# Tuning a helical minibinder against a Bdellovibrio STAS domain protein

The starting design is an 81-residue minibinder that lays two helices against its target, a STAS domain-containing protein from Bdellovibrio. All structures and binding effects described here are computed predictions, not measurements.

Target sequence: MEKIKKPISRSSTLEDQKSFQYSFNQKNKMLVVSFSGEINTPVLPALEACRQELLAKREVSCVVLYFQDVETISADAIPWLAQVQREIRLKPAEIRLCSLRENLRERLVRMGVIRGLEVADDLKSALLSFSRAS

Starting binder: MEEILRRLERAYSELNGFIMDLVDIMMELYDEAEKYPPGSRENRALREMAESVYEMIEALFKVFDKLRRTIRALRRLIASQ

Co-folded model of the target and the binder:
Amino acid sequence: MEKIKKPISRSSTLEDQKSFQYSFNQKNKMLVVSFSGEINTPVLPALEACRQELLAKREVSCVVLYFQDVETISADAIPWLAQVQREIRLKPAEIRLCSLRENLRERLVRMGVIRGLEVADDLKSALLSFSRAS
Amino acid sequence: MEEILRRLERAYSELNGFIMDLVDIMMELYDEAEKYPPGSRENRALREMAESVYEMIEALFKVFDKLRRTIRALRRLIASQ
């Protein structure tokens, strides 16, 4: 039986080629939160959703914020970044941030938004830092 | 289209588990290496294996990002029906 297909209609005017994404990878007490795309004003609602989802995770003692493919973090997102870090530490959990582009990492450390001792160059270094601390 | 989405979401869940299993394996290889003197044959070999597993992990995170984008795109298409 053949069906006559209606035209597909999209009210959206744009397809995101490199849209902001976040994802969670968790096993046991380790949580990796991955970010890609631009962290800017339009994605603030998504960042809030990410924060709420992260805080709802139970039995987490190690959190890696993995900036896998993030070129920029706008000033509008700084309060979110500061708040989410405080909340992770209060779970309680250790936090590491990794794979920030060098200029972004330097700026955020200089601004006091992230703690230099909690920053790793890459995901491997971040993951190994927890194992050695325990 | 809904069945395809369900299969992609299952693949997403399985890939998540696989990545984190490899993370555990990588860390266990580094822990095992530490049982041998620095510079020993065993220490170097185990660390090299752990590095190889890490390269797999890093590549898989890139695949995971693409899979999530594909799932979101399909959800949007389905929602436009």
């Amino acid at each position: 039986m053949e069906k006559i297909k209606k035209p597909i209609s999209r009210s959206s005017t744009l397809e995101d080629q490199k849209s902001f994404q976040y994802s969670f990878n968790q096993k046991n007490k380790m949580l990796v939160v991955s970010f890609s795309g631009e962290i800017n004003t339009p994605v603030l609602p998504a960042l809030e959703a990410c924060r709420q989802e992260l805080l709802a995770k139970r039995e987490v003692s190690c959190v890696v914020l993995y900036f896998q493919d993030v070129e920029t973090i706008s000033a509008d997102a700084i309060p979110w970044l500061a708040q989410v870090q405080r909340e992770i530490r209060l779970k309680p959990a250790e936090i590491r941030l990794c794979s920030l582009r060098e200029n972004l990492r330097e700026r955020l450390v200089r601004m006091g938004v992230i703690r230099g001792l909690e920053v790793a160059d890459d995901l491997k270094s971040a993951l190994l830092s927890f194992s050695r601390a325990s | 289209m809904e069945e395809i989405l369900r299969r992609l979401e299952r693949a997403y869940s399985e890939l998540n588990g696989f990545i984190m299993d490899l993370v555990d394996i990588m860390m266990e290889l580094y822990d095992e290496a530490e049982k041998y003197p620095p510079g020993s044959r065993e220490n170097r070999a185990l660390r090299e294996m752990a590095e190889s597993v890490y390269e797999m992990i890093e590549a898989l995170f890139k695949v995971f990002d693409k899979l999530r984008r594909t799932i979101r795109a399909l959800r949007r298409l389905i929602a436009s029906q």

The binder's first helix runs past target residues Asn25 to Lys27 and on to Leu127 and Leu128. Its second helix reaches from target Lys124, across the strand carrying Ser23, to Asp16. Each step mutates the best design so far, called the template, and is judged against it.

## 1. M20D

Is the M20D variant predicted to strengthen or weaken binding to the target?

It is predicted to weaken it greatly. Met20, on the binder's first helix, rests against target Asn25, Gln26, Lys27, Met30 and Val32. With aspartate there, no reliable pose emerges. A short, charged side chain probably cannot replace methionine's long, nonpolar surface. The template stays.

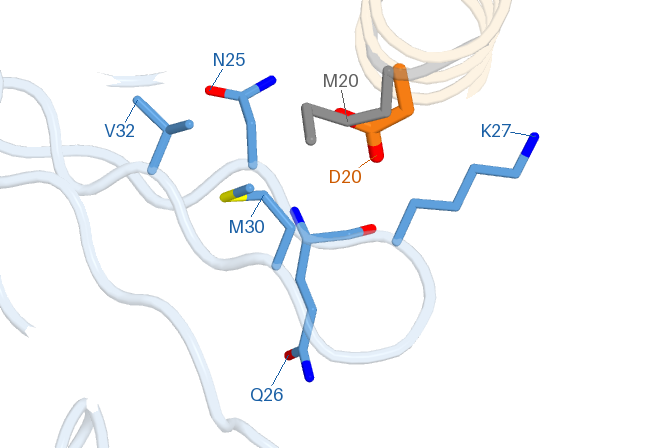
M20D overlaid on the earlier pose, with the old side chain gray, the new one orange, and target Asn25, Gln26, Lys27, Met30 and Val32 blue. In every panel, a dashed line is a polar contact in that particular model; the discussion ignores those that don't recur across predictions.

## 2. M20F and R72G

What's the verdict on M20F with R72G?

Very unfavourable, with much weaker predicted binding. Binder Phe20 touches the same residues as methionine did, but Gly72, on the second helix, gives up arginine's hydrogen bonds to target Gln21 and the Phe20 backbone. The rigid ring, the lost bonds or glycine's helix-loosening tendency could each be responsible.

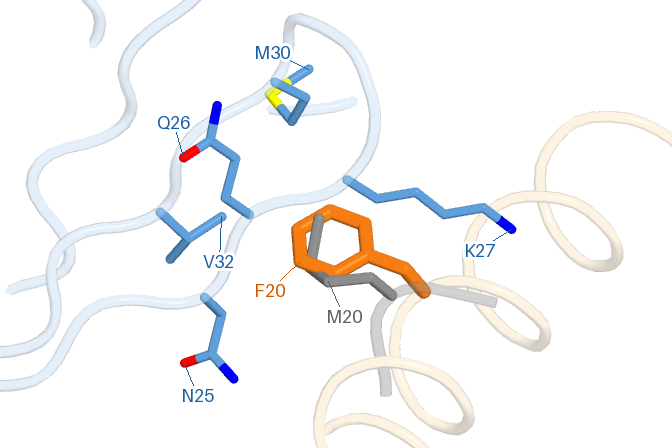
M20F beside target Asn25, Gln26, Lys27, Met30 and Val32.

## 3. I19N and D65H

Would the I19N, D65H variant outcompete the template for the target?

No, it is predicted to lose badly. Binder position 19 only grazes target Asn25 with either residue. On the second helix, His65 trades aspartate's hydrogen bond to target Ser36 for one to Ser34 and lies against Ser34, Phe35 and Ser36. Nearby, binder Arg68 and Arg69 lose hydrogen bonds. The ring may crowd this patch, or asparagine may destabilize the first helix.

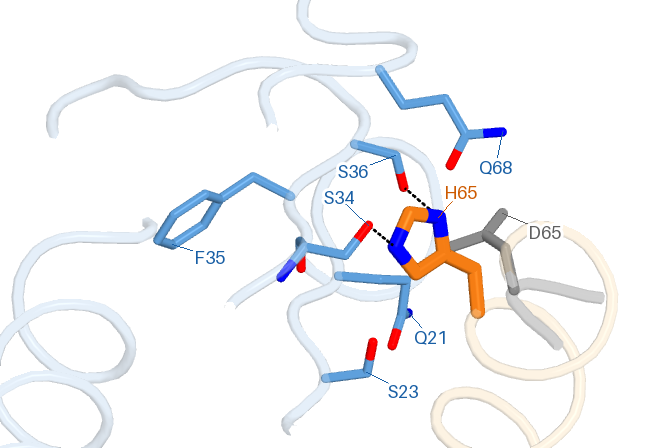
D65H near target Ser34, Phe35 and Ser36.

## 4. F61I

Is F61I predicted to strengthen or weaken binding?

It is predicted to strengthen it. Phe61, on the binder's second helix, touches target Asn25, Val32, Tyr66 and Leu123, whereas isoleucine keeps only Tyr66. Meanwhile, binder Lys62 gains a salt bridge to target Asp69, and binder Asn16 a hydrogen bond to the target's Gln26 backbone. The smaller side chain may let the helices settle better. This variant becomes the template.

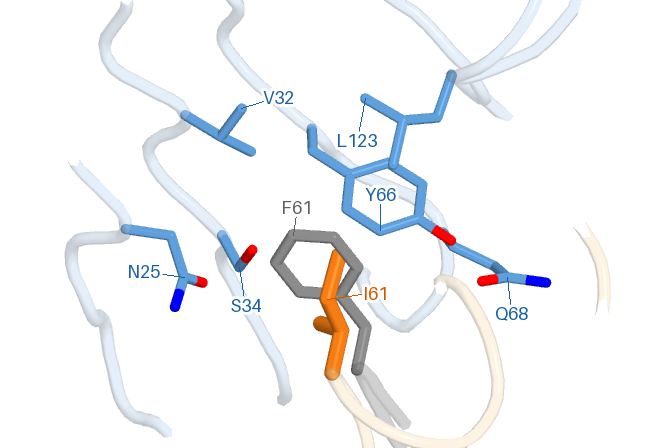
F61I among target Asn25, Val32, Tyr66 and Leu123.

## 5. R69Y and A73G

What's the verdict on R69Y with A73G?

Unfavourable, as predicted binding weakens. Binder Arg69 hydrogen-bonds to target Ser36 and the Gln17 backbone while leaning on Lys18 and Gln21. Tyrosine retains only the Gln21 contact. Position 73 makes no lasting contact either way. Arginine's reach probably suits this polar patch, though glycine could also soften the second helix.

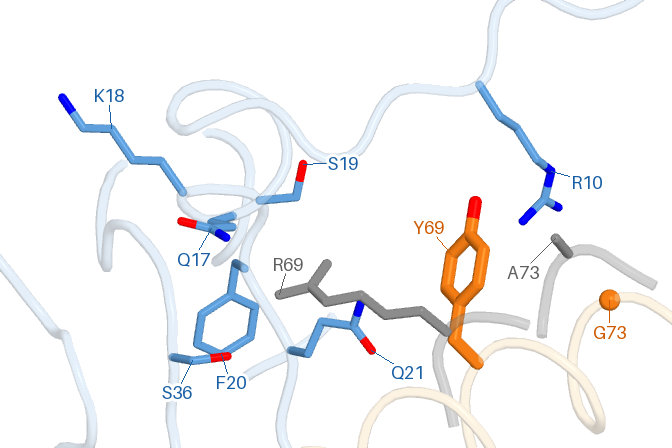
R69Y and A73G near target Gln17, Lys18, Gln21 and Ser36.

## 6. D21E

Would the D21E variant outcompete the template?

Probably not; the predictions are evenly matched. Either acid at this position on the binder's first helix forms a salt bridge with target Lys27, whose flexibility presumably accommodates both lengths. The template keeps Asp21.

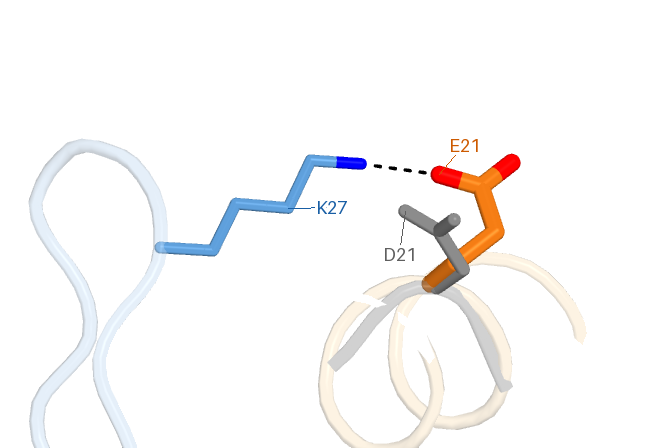
D21E beside target Lys27.

## 7. Y54D and K62V

Are Y54D and K62V together predicted to strengthen or weaken binding?

They are predicted to weaken it sharply. On the binder's second helix, Tyr54 lies against target Leu123 and Lys124 and hydrogen-bonds to their backbone. Aspartate keeps only Lys124, now with a salt bridge, while Val62 forfeits the bridge to target Asp69. The binder adopts a different pose, perhaps because both anchors are disturbed at once.

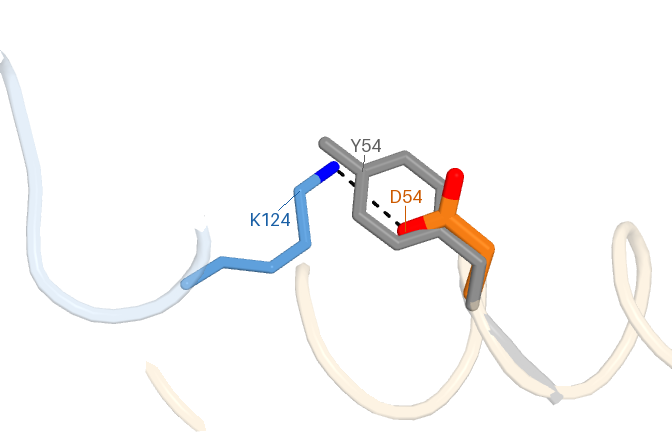
Y54D beside target Lys124, with the old binder overlaid on the new pose.

## 8. Y12F and M20Q

What's the verdict on Y12F with M20Q?

Strongly unfavourable for predicted binding, and the pose becomes uncertain. Binder Tyr12 only brushes target Ser23 and Phe24, whereas Met20 is nestled against Asn25, Gln26, Lys27 and Met30. Glutamine is similar in length to methionine but polar, making it the likelier cause, although Y12F is not tested alone.

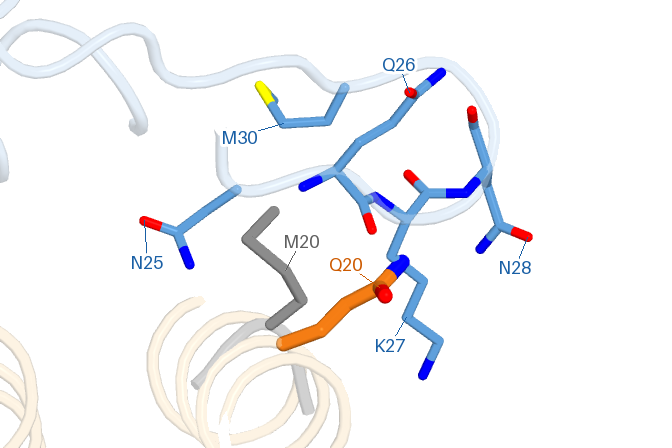
M20Q overlaid on the earlier pose near target Asn25, Gln26, Lys27 and Met30.

## 9. D24E and E58L

Would the D24E, E58L variant outcompete the template?

Yes, it is predicted to. Binder Glu24 preserves the salt bridge to target Lys27, also lies along that side chain, and hydrogen-bonds to Asn28. On the second helix, Leu58 skims target Tyr66, as glutamate did, and now Leu123 too. Longer reach at one site and less charge near nonpolar residues at the other could both help. The pair joins the template.

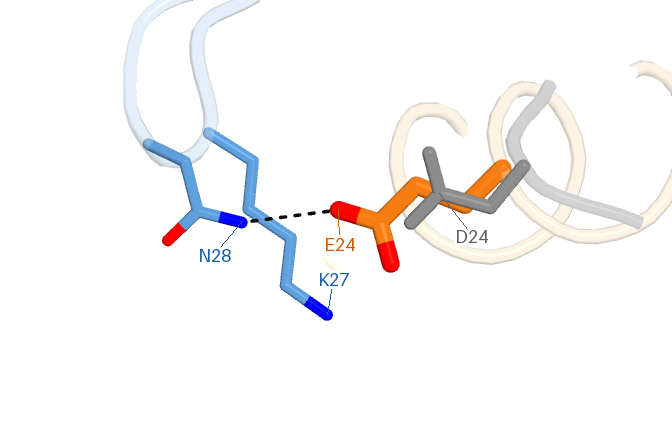
D24E beside target Lys27 and Asn28.

## 10. D65G and R68H

Are D65G and R68H together predicted to strengthen or weaken binding?

They are predicted to strengthen it. Binder Gly65 sheds aspartate's side-chain hydrogen bonds to target Gln21 and Ser36 but keeps a backbone bond to Gln21. His68 loses arginine's hydrogen bond to Gln21, yet still rests on target Gln21 and Ser23 and bonds to the Tyr22 backbone. Binder Arg69 adds a backbone bond to Gln21. Smaller residues may let the second helix sit closer, though neither mutation can be credited alone. Both enter the template.

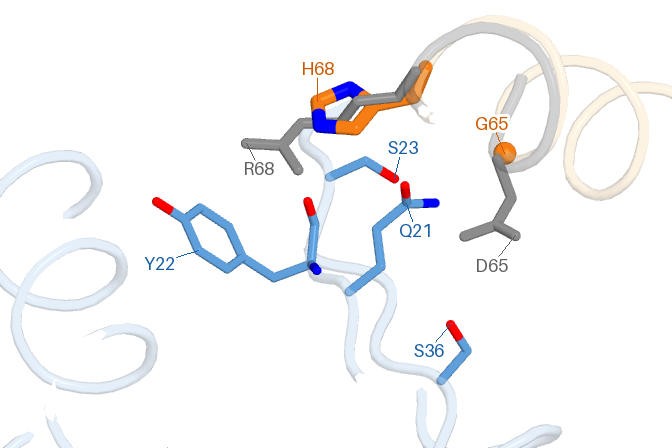
R68H and D65G facing target Gln21, Tyr22, Ser23 and Ser36.

## 11. F64L

What's the verdict on F64L?

Unfavourable, with a large drop in predicted binding. Phe64, on the binder's second helix, spans target Ser23 and Asn25, but leucine reaches only Ser23. Despite new hydrogen bonds elsewhere, binder Gly65 loses its bond to target Gln21, and first-helix contacts with target Leu127 and Arg132 disappear. The broad, flat ring probably helps seat the whole binder.

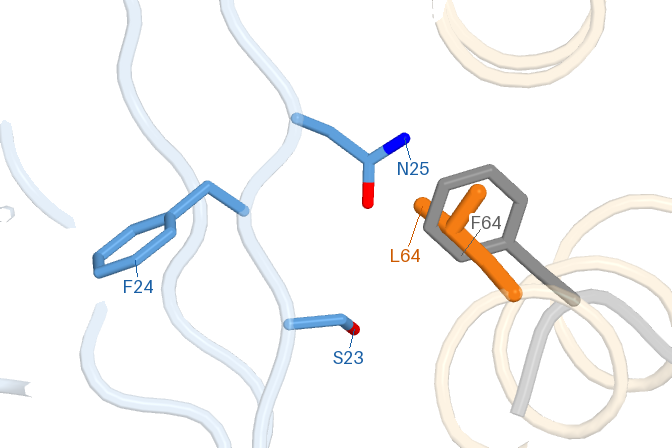
F64L against target Ser23, Phe24 and Asn25.

## 12. V23I and M26V

Would the V23I, M26V variant outcompete the template?

Probably not; predicted binding is about equal. Binder Ile23 touches target Leu127 as valine did. The shorter Val26 no longer reaches that leucine, but binder Met27 now does, which may compensate. Neither mutation is kept.

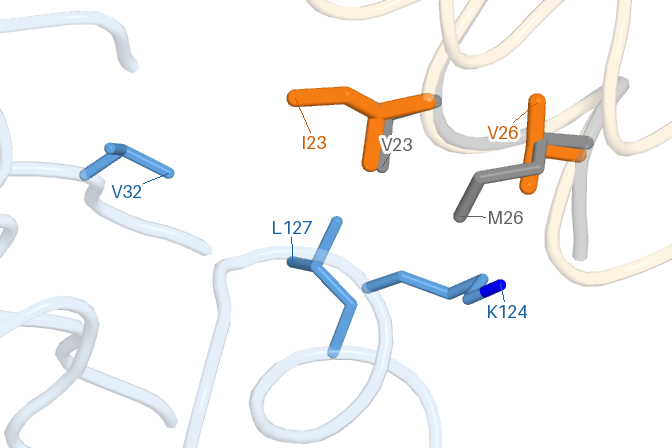
V23I and M26V near target Val32, Lys124 and Leu127.

## 13. M20L and E24Q

Are M20L and E24Q together predicted to strengthen or weaken binding?

They are predicted to weaken it. Binder Leu20 still meets target Asn25, Gln26 and Lys27 but misses Met30. Neutral Gln24 loses both the salt bridge and the packing with target Lys27. Shorter reach, lost charge or both may explain the decline.

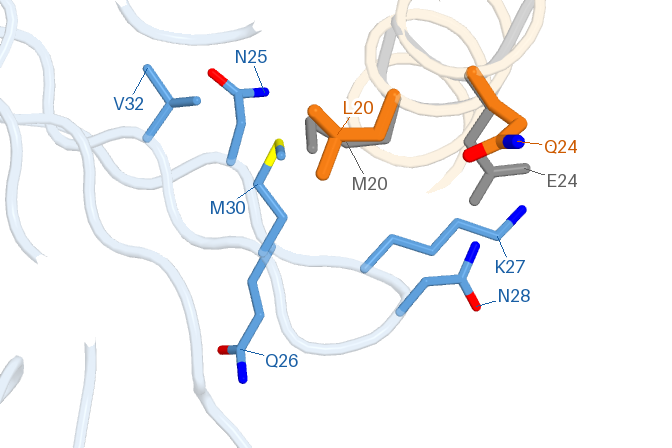
M20L and E24Q near target Asn25, Gln26, Lys27 and Met30.

## 14. M27Y and R76Y

What's the verdict on M27Y with R76Y?

Neutral, with predicted binding essentially unchanged. Binder Met27 touches target Arg132; tyrosine adds Met30, Leu127 and Leu128, plus a hydrogen bond to the Leu127 backbone. However, Tyr76 abandons the salt bridge to target Asp16, and binder Glu24 loses target Lys27. Gains and losses may cancel, and the template stands.

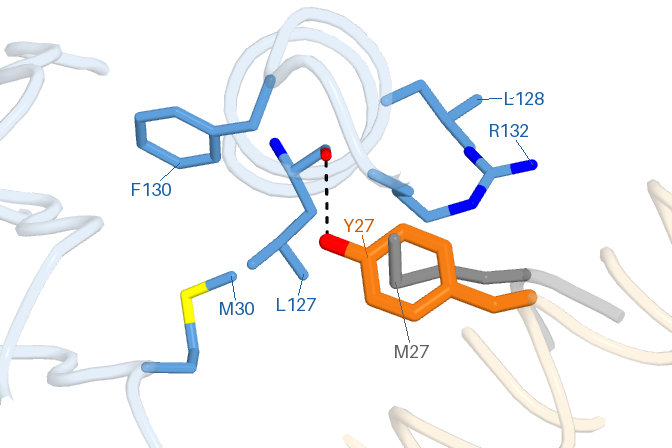
M27Y among target Met30, Leu127, Leu128 and Arg132.

## 15. A73N

Would the A73N variant outcompete the template?

Probably not, as the two are predicted to bind similarly. Binder Ala73 scarcely reaches target Asp16, and asparagine finds no stable partner. Binder Arg69 loses its hydrogen bond to target Ser36 at no evident cost. Position 73 seems peripheral, and alanine stays.

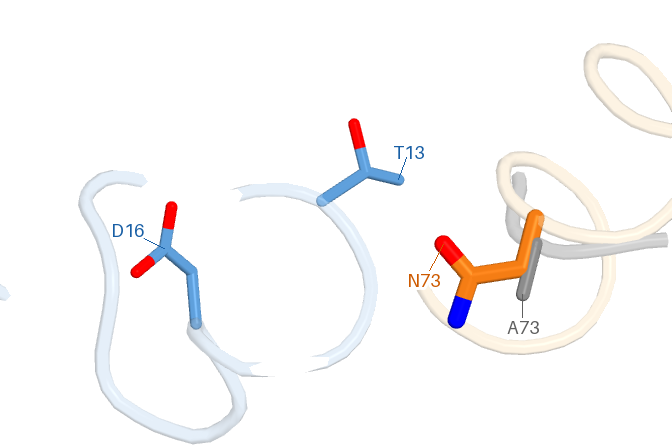
A73N near target Thr13 and Asp16.

## 16. M27Q

Is M27Q predicted to strengthen or weaken binding?

Neither; predicted binding stays about the same. Binder Gln27 exchanges methionine's contact with target Arg132 for a hydrogen bond to the Leu127 backbone, and binder Met26 picks up target Leu128. This site appears to accept polar and nonpolar residues alike. The template keeps methionine.

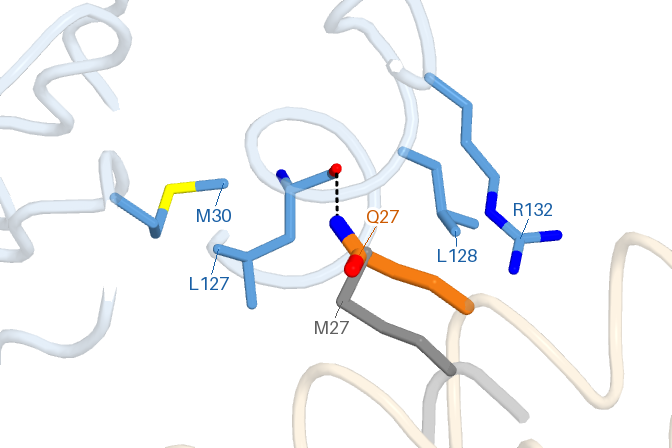
M27Q near target Leu127, Leu128 and Arg132.

## 17. F18V and I71V

What's the verdict on F18V with I71V?

Neutral, with little change in predicted binding. These binder positions, one on each helix, make no sustained contact with the target before or after, which probably explains why shrinking them matters little. They are not carried forward.

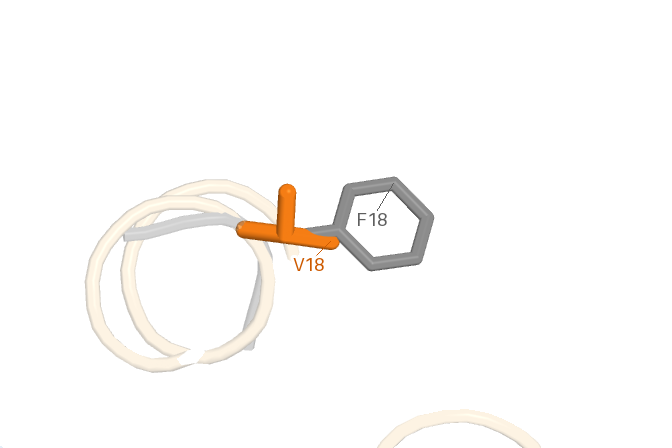
F18V, with no target residue close enough to be drawn.

## 18. M20E and D31E

Would the M20E, D31E variant outcompete the template?

No, it is predicted to lose by a wide margin. In the template, binder Met20 packs against target Asn25, Gln26, Lys27 and Met30, and binder Asp31 pairs with target Arg132. The variant has no dependable pose. D31E preserves its charge, so suspicion falls on Glu20, echoing M20D.

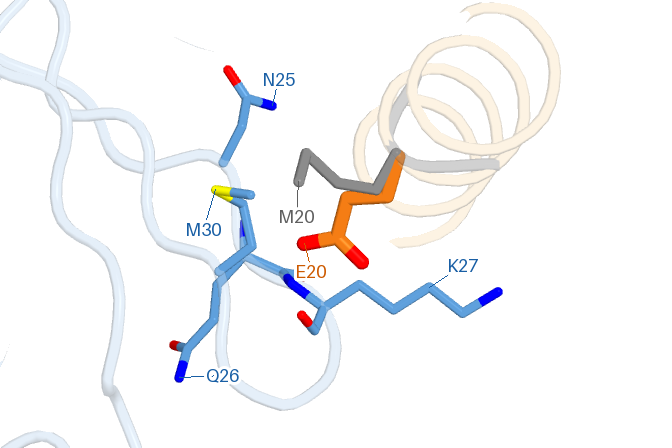
M20E overlaid on the earlier pose near target Asn25, Gln26, Lys27 and Met30.

## The resulting design

The best design is the template from step 10, carrying D24E, E58L, F61I, D65G and R68H. It is predicted to bind far better than the start, with a confidently modelled interface.

Final binder: MEEILRRLERAYSELNGFIMDLVEIMMELYDEAEKYPPGSRENRALREMAESVYEMILALIKVFGKLHRTIRALRRLIASQ

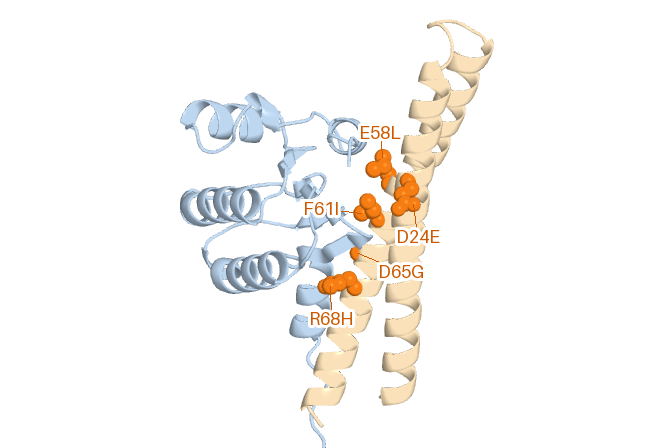
The whole final complex, with the target pale blue, the binder pale orange and side chains that differ from the start as orange spheres.

## What this target wants from a binder

On the first helix, the predictions favor long, flexible, nonpolar methionine at position 20, against target Asn25 to Lys27 and Met30. Every variant replacing it fares worse, though only aspartate is tested alone. They also favor acids at binder positions 21 and 24, facing target Lys27, and nonpolar cover for target Leu127.

On the second helix, they favor phenylalanine at 64 across target Ser23 and Asn25, and isoleucine over phenylalanine at 61. Gly65 with His68 suits the strand around target Gln21, and Leu58 is favored in combination with Glu24. Binder Tyr54, Lys62, Arg69 and Arg72 look worth keeping for their packing, hydrogen bonds and charge pairing, though each is changed only alongside another mutation. Binder positions 27 and 73 appear tolerant.

The predictions argue against a charged or polar residue at 20, leucine at 64 and, less certainly, a bulky residue at 65. Extra contacts alone do not ensure a gain: here, smaller side chains sometimes give better predicted binding.